The target is an XRE family transcriptional regulator from Shewanella.

Target sequence: MTISLLEIGQWIVDQRKKRGMTQLDLAEEVGVSPRTLSKIENGYDMKMSLFLAITEAVGADASEILALPNEAPKLTDDKVHEIEQHLQAIKQILRK

Starting binder sequence: GPEEEEDLNPNWPALSEVAEEAGADDEYDKYLKEAMKTDDPEIRRRAYRKAKRAIAAKRRQNQ

Predicted structure:
Amino acid sequence: MTISLLEIGQWIVDQRKKRGMTQLDLAEEVGVSPRTLSKIENGYDMKMSLFLAITEAVGADASEILALPNEAPKLTDDKVHEIEQHLQAIKQILRK
Amino acid sequence: GPEEEEDLNPNWPALSEVAEEAGADDEYDKYLKEAMKTDDPEIRRRAYRKAKRAIAAKRRQNQ
Repeated sequence: MTISLLEIGQWIVDQRKKRGMTQLDLAEEVGVSPRTLSKIENGYDMKMSLFLAITEAVGADASEILALPNEAPKLTDDKVHEIEQHLQAIKQILRK
Repeated sequence: GPEEEEDLNPNWPALSEVAEEAGADDEYDKYLKEAMKTDDPEIRRRAYRKAKRAIAAKRRQNQ
């Protein structure tokens, strides 16, 4: 199973929010620029040393990422699902 | 429209490239930091719009 960088970024967002940390709090804690953290949370690549620092800062075990569901991102799935629902409704109308 | 959808899903990393090209890094960093201080989506969207406007203003000055 392959975990995407986008999923890792979202996991980081979720973990820092659980701790009541803003993006600025996390960036300052691990010593990265605001731009760098914004990229990381948006699925950009990062060094393993930085990833480990982030997991430590949010009080998470790095192994927890291995337990993440191997599913499509919710935002992407929500948009596709919404479109499919509209198409199904149209199909039902046309079959009548 | 498309501009309204971008404001709802801000792509700060992509905007940073536009800011650098325009010479608007200081303005961009100011508003990025403003957004990063909170999880309130309205404040974050407002900051994103301010960054876009500041970049556009800088581009006009460079013409």

However plausible they look, the structures and binding effects described here are computed predictions, not measurements.

## Trial 1: Leu32Tyr and Arg44Met

The starting binder is the first reference. Its Leu32, in helix 3, rests against target Pro34 and Arg35, while its Arg44, in helix 4, hydrogen-bonds to target Gln23. Together, Leu32Tyr and Arg44Met bring a large predicted loss, with no reliable binding pose. Tyrosine may be too bulky, and methionine cannot donate a side-chain hydrogen bond, but the two effects cannot be separated.

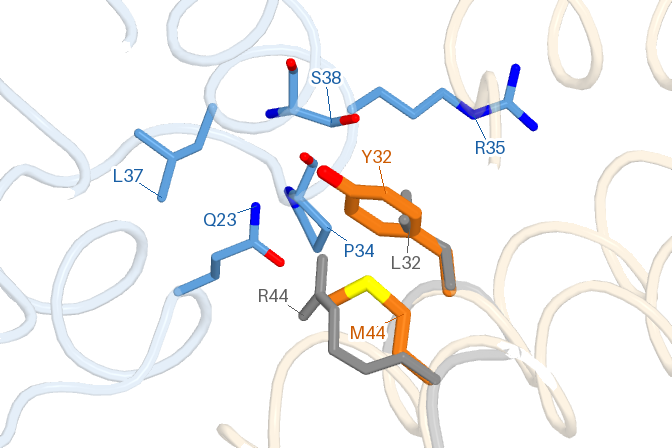
Leu32Tyr and Arg44Met overlaid on the reference pose, with old side chains gray, new ones orange, and target residues, including Gln23, Pro34 and Arg35, blue. In every panel, a dashed line is a polar contact in that particular model; a bond that most other predictions lack is treated as absent in the text.

## Trial 2: Met36Phe and Arg44Glu

Binder Met36, in helix 3, nestles among target Gln23, Leu24, Pro34 and Leu37, and its backbone hydrogen-bonds to Thr22, Gln23 and Leu24. Met36Phe is paired with Arg44Glu, which reverses the charge beside target Gln23. The pair comes out far behind in the prediction and cannot be placed with confidence. A rigid ring may fit poorly where methionine can flex, or the charge reversal may be responsible.

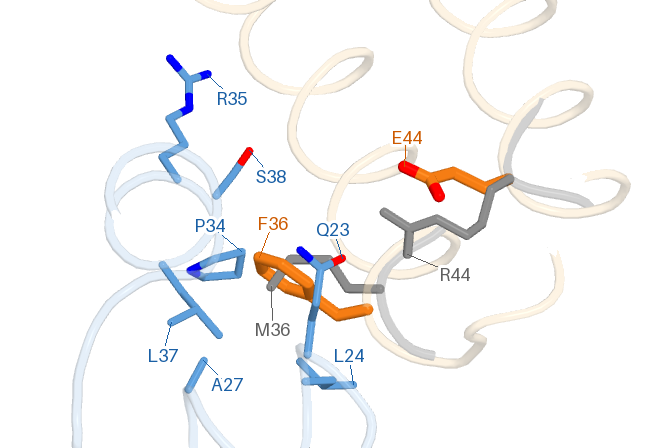
Met36Phe and Arg44Glu overlaid on the reference pose, near target Gln23, Leu24, Pro34 and Leu37.

## Trial 3: Asp29Leu

Asp29Leu replaces a helix 3 residue that forms a salt bridge with target Arg35. Predicted affinity decreases sharply, and no dependable complex emerges. Leucine branches much like aspartate but is uncharged, which suggests that the negative charge is what counts here.

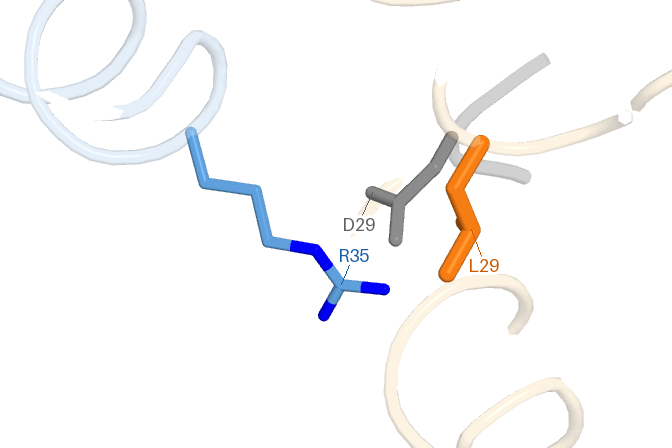
Asp29Leu overlaid on the reference pose, beside target Arg35.

## Trial 4: Pro13Thr

In helix 2, binder Pro13 lies against target Lys39, Asn42 and Tyr44. Pro13Thr exchanges its ring for a small, polar, branched side chain. The predicted effect is strongly negative, leaving the binder's placement uncertain. Proline offers both a compact nonpolar surface and a restrained backbone, and losing either could explain the result.

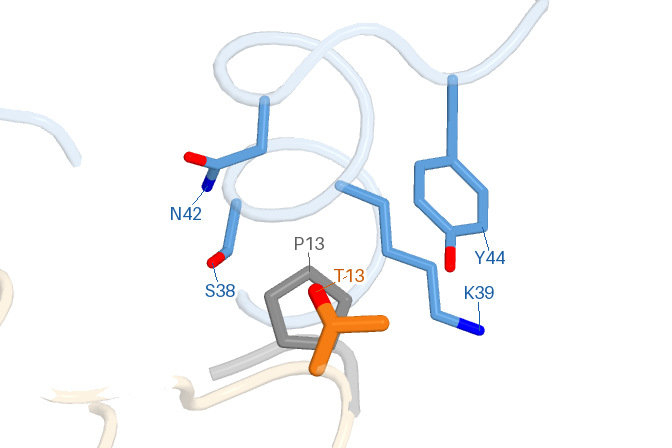
Pro13Thr with target Ser38, Lys39, Asn42 and Tyr44.

## Trial 5: Pro13Met

Pro13Met presents a long, nonpolar side chain to the same target patch of Lys39, Asn42 and Tyr44. By the model, this variant is less likely to bind than the reference, and its contacts are unresolved. Hydrophobic character alone apparently does not replace proline's shape or stiffness.

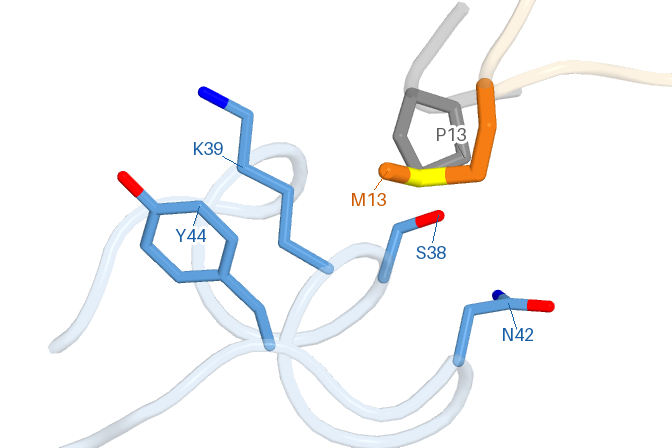
Pro13Met beside target Ser38, Lys39, Asn42 and Tyr44.

## Trial 6: Leu32Glu

Leu32Glu puts an acid where the binder's leucine meets target Pro34 and Arg35. The result is a large predicted loss, without a trustworthy pose. Although an acid near arginine looks attractive, this position probably serves to cover the proline ring and the arginine's hydrocarbon stem, a job better suited to leucine.

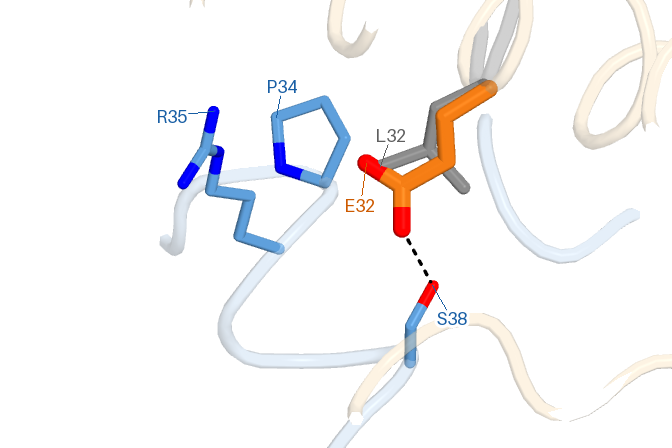
Leu32Glu with target Pro34, Arg35 and Ser38.

## Trial 7: Lys33Leu and Asp39Phe

Binder Lys33, in helix 3, touches target Leu24. Asp39, in the following loop, forms a salt bridge with target Arg16 and leans on Lys17. With Lys33Leu and Asp39Phe, predicted affinity decreases steeply, and the model settles on no clear arrangement. Removing an acid from beside two basic residues is a plausible cause, though Lys33Leu may contribute.

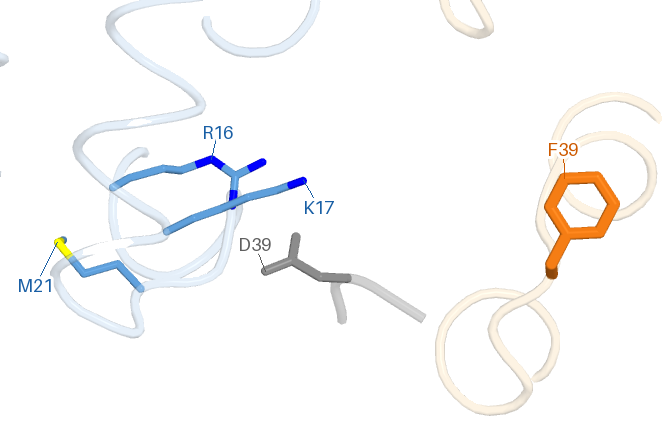
Asp39Phe overlaid on the reference pose, near target Arg16, Lys17 and Met21.

## Trial 8: Trp12Gln

Trp12Gln changes a helix 2 residue that only grazes target Ser38. The variant falls far behind in the prediction and has no reliable pose. So faint a contact does not explain the loss. The tryptophan may instead support the binder's own fold or help position its neighbor Pro13.

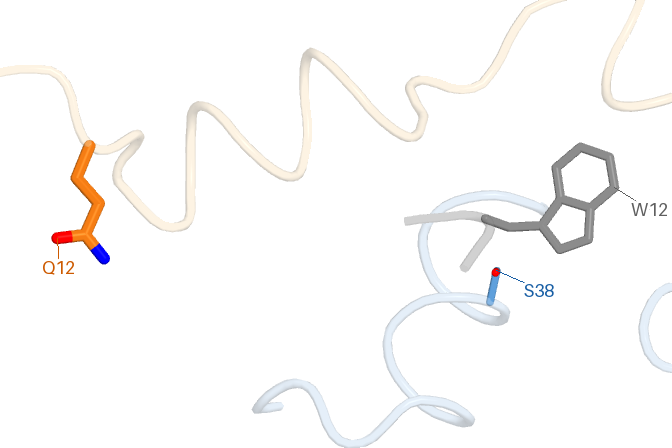
Trp12Gln overlaid on the reference pose, beside target Ser38.

## Trial 9: Asp25Trp

Binder Asp25, one turn of helix 3 from Asp29, also forms a salt bridge with target Arg35. Asp25Trp substitutes a large aromatic ring. The predicted effect is negative, and the new contacts cannot be established. Tryptophan can stack against arginine, but charge pairing appears to suit this site better.

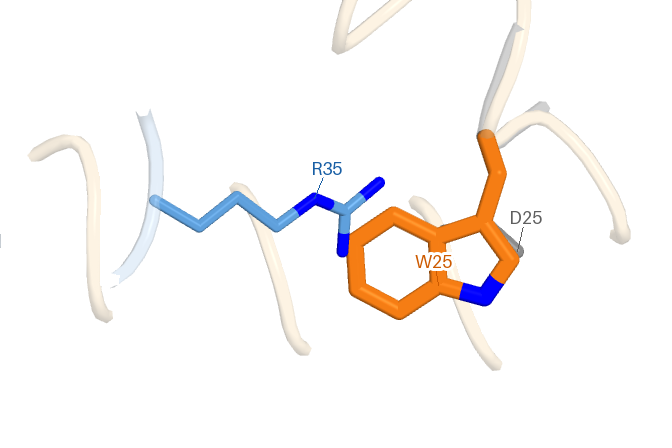
Asp25Trp overlaid on the reference pose, next to target Arg35.

## Trial 10: Met36Ile

Met36Ile alters the binder residue lodged among target Gln23, Leu24, Pro34 and Leu37 while keeping it nonpolar. The model finds the variant much less likely to bind and gives it no firm position. Isoleucine is shorter and branches next to the backbone, so it may lack methionine's reach or disturb the nearby backbone hydrogen bonds.

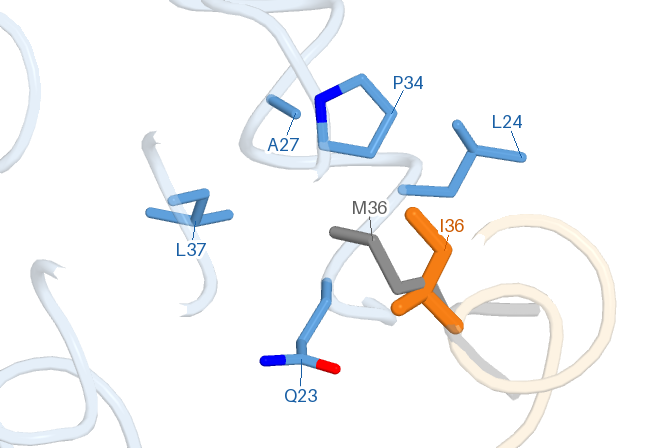
Met36Ile among target Gln23, Leu24, Ala27, Pro34 and Leu37.

## Trial 11: Asn9Lys and Asp39His

Asn9Lys changes a helix 1 residue with no lasting target contact, while Asp39His replaces the acid beside target Arg16 and Lys17. A large predicted loss follows, and the binding geometry is uncertain. Histidine cannot supply the salt bridge's negative charge, a likely cost, although the added lysine could also matter.

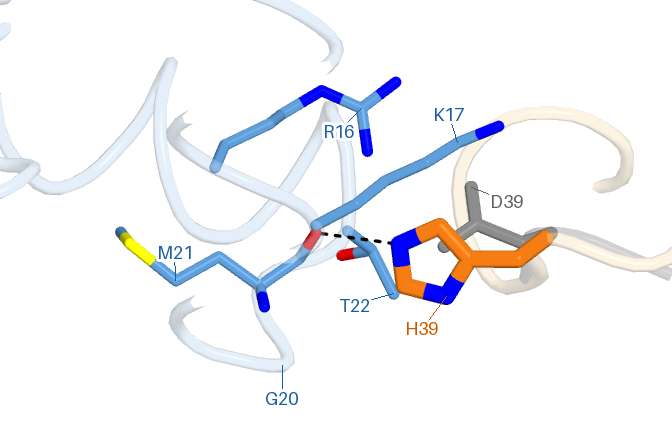
Asp39His near target Arg16, Lys17, Met21 and Thr22.

## Trial 12: Arg44Lys

Arg44Lys keeps the positive charge of the helix 4 residue that hydrogen-bonds to target Gln23. Predicted affinity increases, and this variant becomes the reference. Lys44 bonds to the same glutamine, so the contacts do not explain the gain. Perhaps its smaller end group is easier to accommodate.

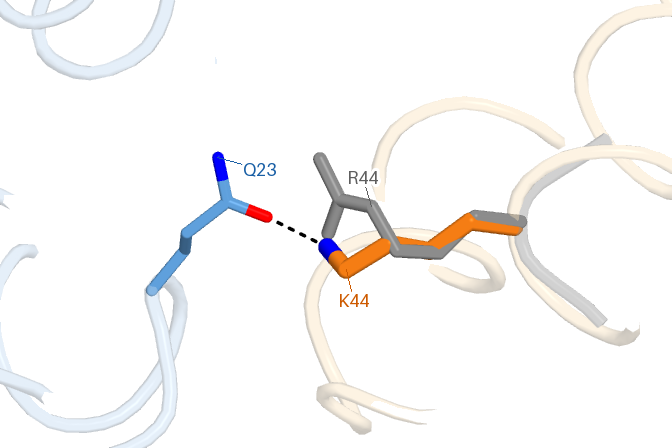
Arg44Lys beside target Gln23.

## Trial 13: Pro13Ile

In the new reference, binder Pro13 touches target Ser38 as well as Lys39, Asn42 and Tyr44. Pro13Ile comes out behind in the prediction. Isoleucine reaches the same target residues, which suggests that proline's advantage lies in its exact fit or its hold on the backbone.

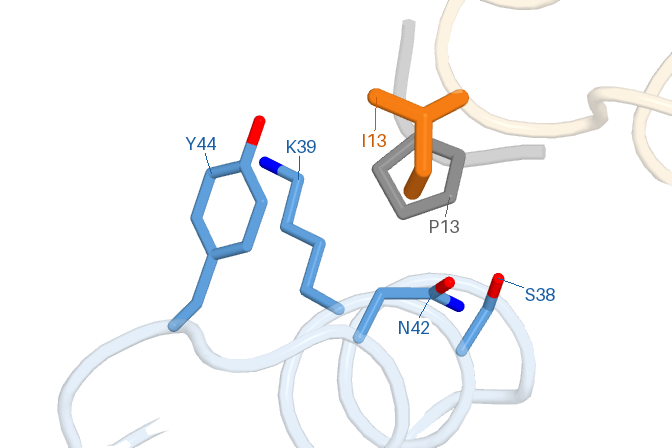
Pro13Ile with target Ser38, Lys39, Asn42 and Tyr44.

## Trial 14: Pro13Ala and Ala35Val

Pro13Ala trims the side chain facing target Ser38, Lys39, Asn42 and Tyr44, while Ala35Val enlarges a helix 3 residue that brushes target Gln23. The predicted effect is strongly negative, with no convincing pose. This fits the earlier proline replacements, but valine might also crowd its surroundings or weaken the helix.

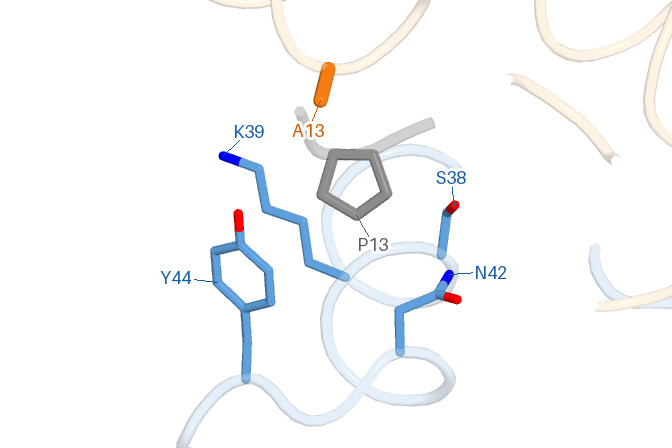
Pro13Ala near target Ser38, Lys39, Asn42 and Tyr44.

## Trial 15: Pro10Asn and Ser16Asp

Binder Pro10, in a loop, lightly touches target Asn42, and Ser16, in helix 2, just reaches target Arg35. Combining Pro10Asn with Ser16Asp yields a predicted gain, and both join Lys44 in the reference. Asn10 makes no persistent target contact, whereas Asp16 now lies against Arg35. Extra negative charge near that arginine may help, though neither mutation is tested alone.

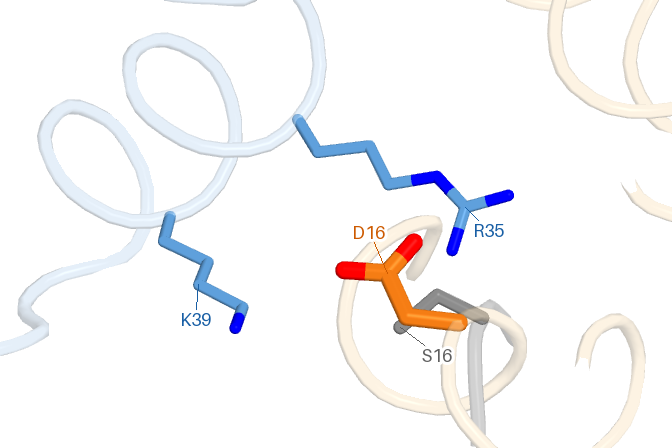
Ser16Asp with target Arg35 and Lys39.

## Trial 16: Leu8Asn and Asp39Asn

Leu8Asn affects a helix 1 residue without a stable target contact, and Asp39Asn neutralizes the loop acid paired with target Arg16. By the model, binding becomes far less likely, and the interface cannot be defined. Asparagine preserves aspartate's approximate shape, so the missing charge is a suspect. Losing Leu8 could also unsettle the binder's fold.

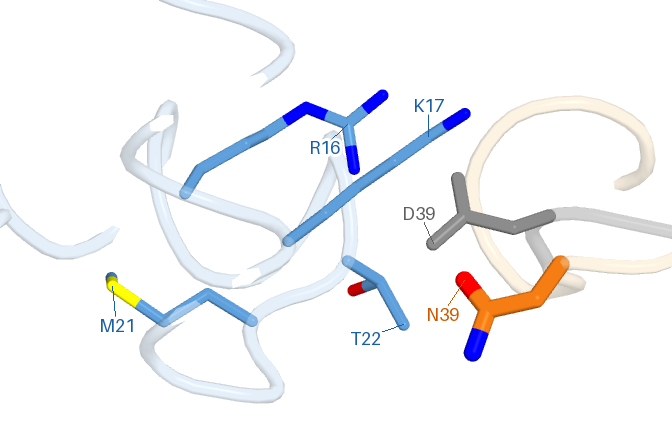
Asp39Asn overlaid on the reference pose, near target Arg16, Lys17, Met21 and Thr22.

## Trial 17: Pro13Ile

Pro13Ile is now made in the reference carrying Asn10 and Asp16, where the proline meets target Lys39, Asn42 and Tyr44. The predicted loss is large. Ile13 no longer reaches Tyr44, and binder Met36 loses its backbone hydrogen bond with target Gln23 and its contact with Leu37. Meanwhile, binder Glu5 gains salt bridges to target Arg16 and Lys17, and binder Asp16 trades its packing against target Arg35 for a salt bridge. The binder seems to shift, with the new charge pairs failing to make up for a poorer fit.

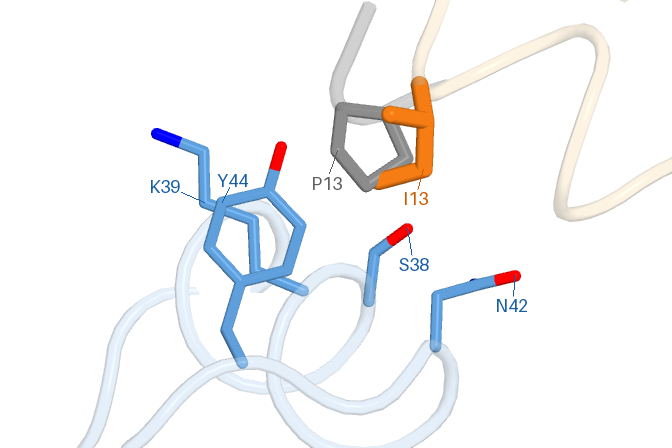
Pro13Ile beside target Ser38, Lys39, Asn42 and Tyr44.

## Trial 18: Asp25Leu

Asp25Leu swaps a helix 3 acid, paired with target Arg35, for a nonpolar side chain. Predicted affinity decreases greatly. Leu25 still touches the arginine, but the salt bridge is gone. Together with Asp25Trp, this suggests that nonpolar contact cannot stand in for negative charge here.

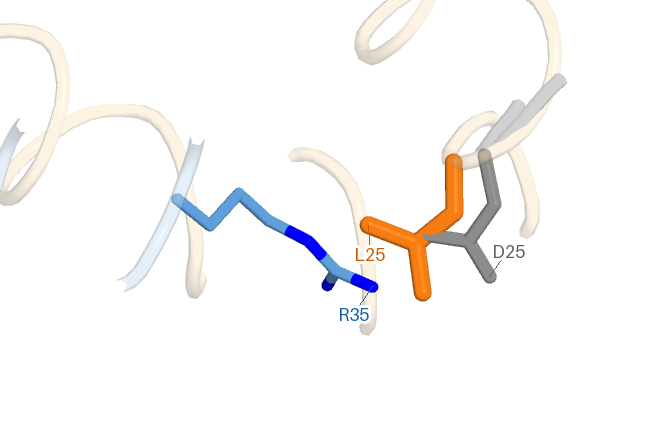
Asp25Leu next to target Arg35.

## Trial 19: Ala35Ser

Ala35Ser adds a hydroxyl to the helix 3 residue that skims target Gln23. The variant comes out ahead in the prediction and becomes the reference. Ser35 has the same marginal contact, leaving the gain unexplained. A small polar group may simply suit this edge of the interface.

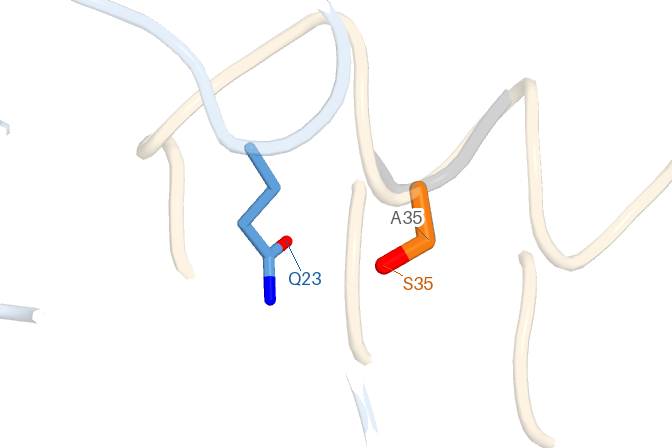
Ala35Ser beside target Gln23.

## The final design

The best design carries Pro10Asn, Ser16Asp, Ala35Ser and Arg44Lys. It comes out far ahead of the starting binder in the prediction, with a confidently modelled interface.

Final binder sequence: GPEEEEDLNNNWPALDEVAEEAGADDEYDKYLKESMKTDDPEIKRRAYRKAKRAIAAKRRQNQ

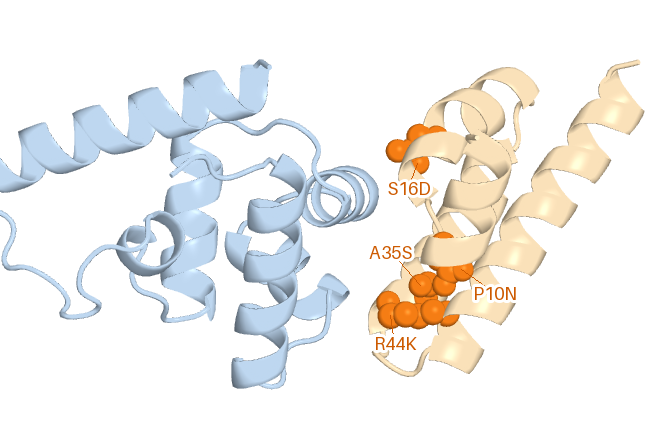
The whole final complex, with the target pale blue, the binder pale orange, and side chains that differ from the start as orange spheres.

## What this target wants from a binder

The predictions favor acids facing the target's arginines. Binder Asp25 and Asp29 form salt bridges with target Arg35, while Tyr28, Leu32 and Asp16 lie against it. Tyr28 is never varied, and Asp16 shares its credit with Asn10. Binder Asp39 pairs with target Arg16, and every variant lacking it fares much worse, though each carries a second mutation.

They also favor particular nonpolar shapes: a compact, rigid proline at binder position 13 against target Lys39, Asn42 and Tyr44, and leucine at 32 against target Pro34 and Arg35. At 36, they favor a flexible methionine that reaches target Leu24, Pro34 and Leu37 while its backbone bonds to Gln23 and Leu24. Binder Lys33 and Lys37 add contacts with target Pro34 and Leu24, respectively. Near target Gln23, the preferred choices are conservative ones: lysine as the hydrogen-bond donor at binder position 44 and a small serine at 35.

For predicted affinity, avoid removing the acids at binder positions 25, 29 and 39, putting an acid at 32, replacing Pro13, or giving position 36 a branched side chain. Aromatic rings at 32 and 36 are suspect too, although they are tried only in pairs of mutations. Keep Trp12 as well, since it appears to matter far more than its faint target contact suggests.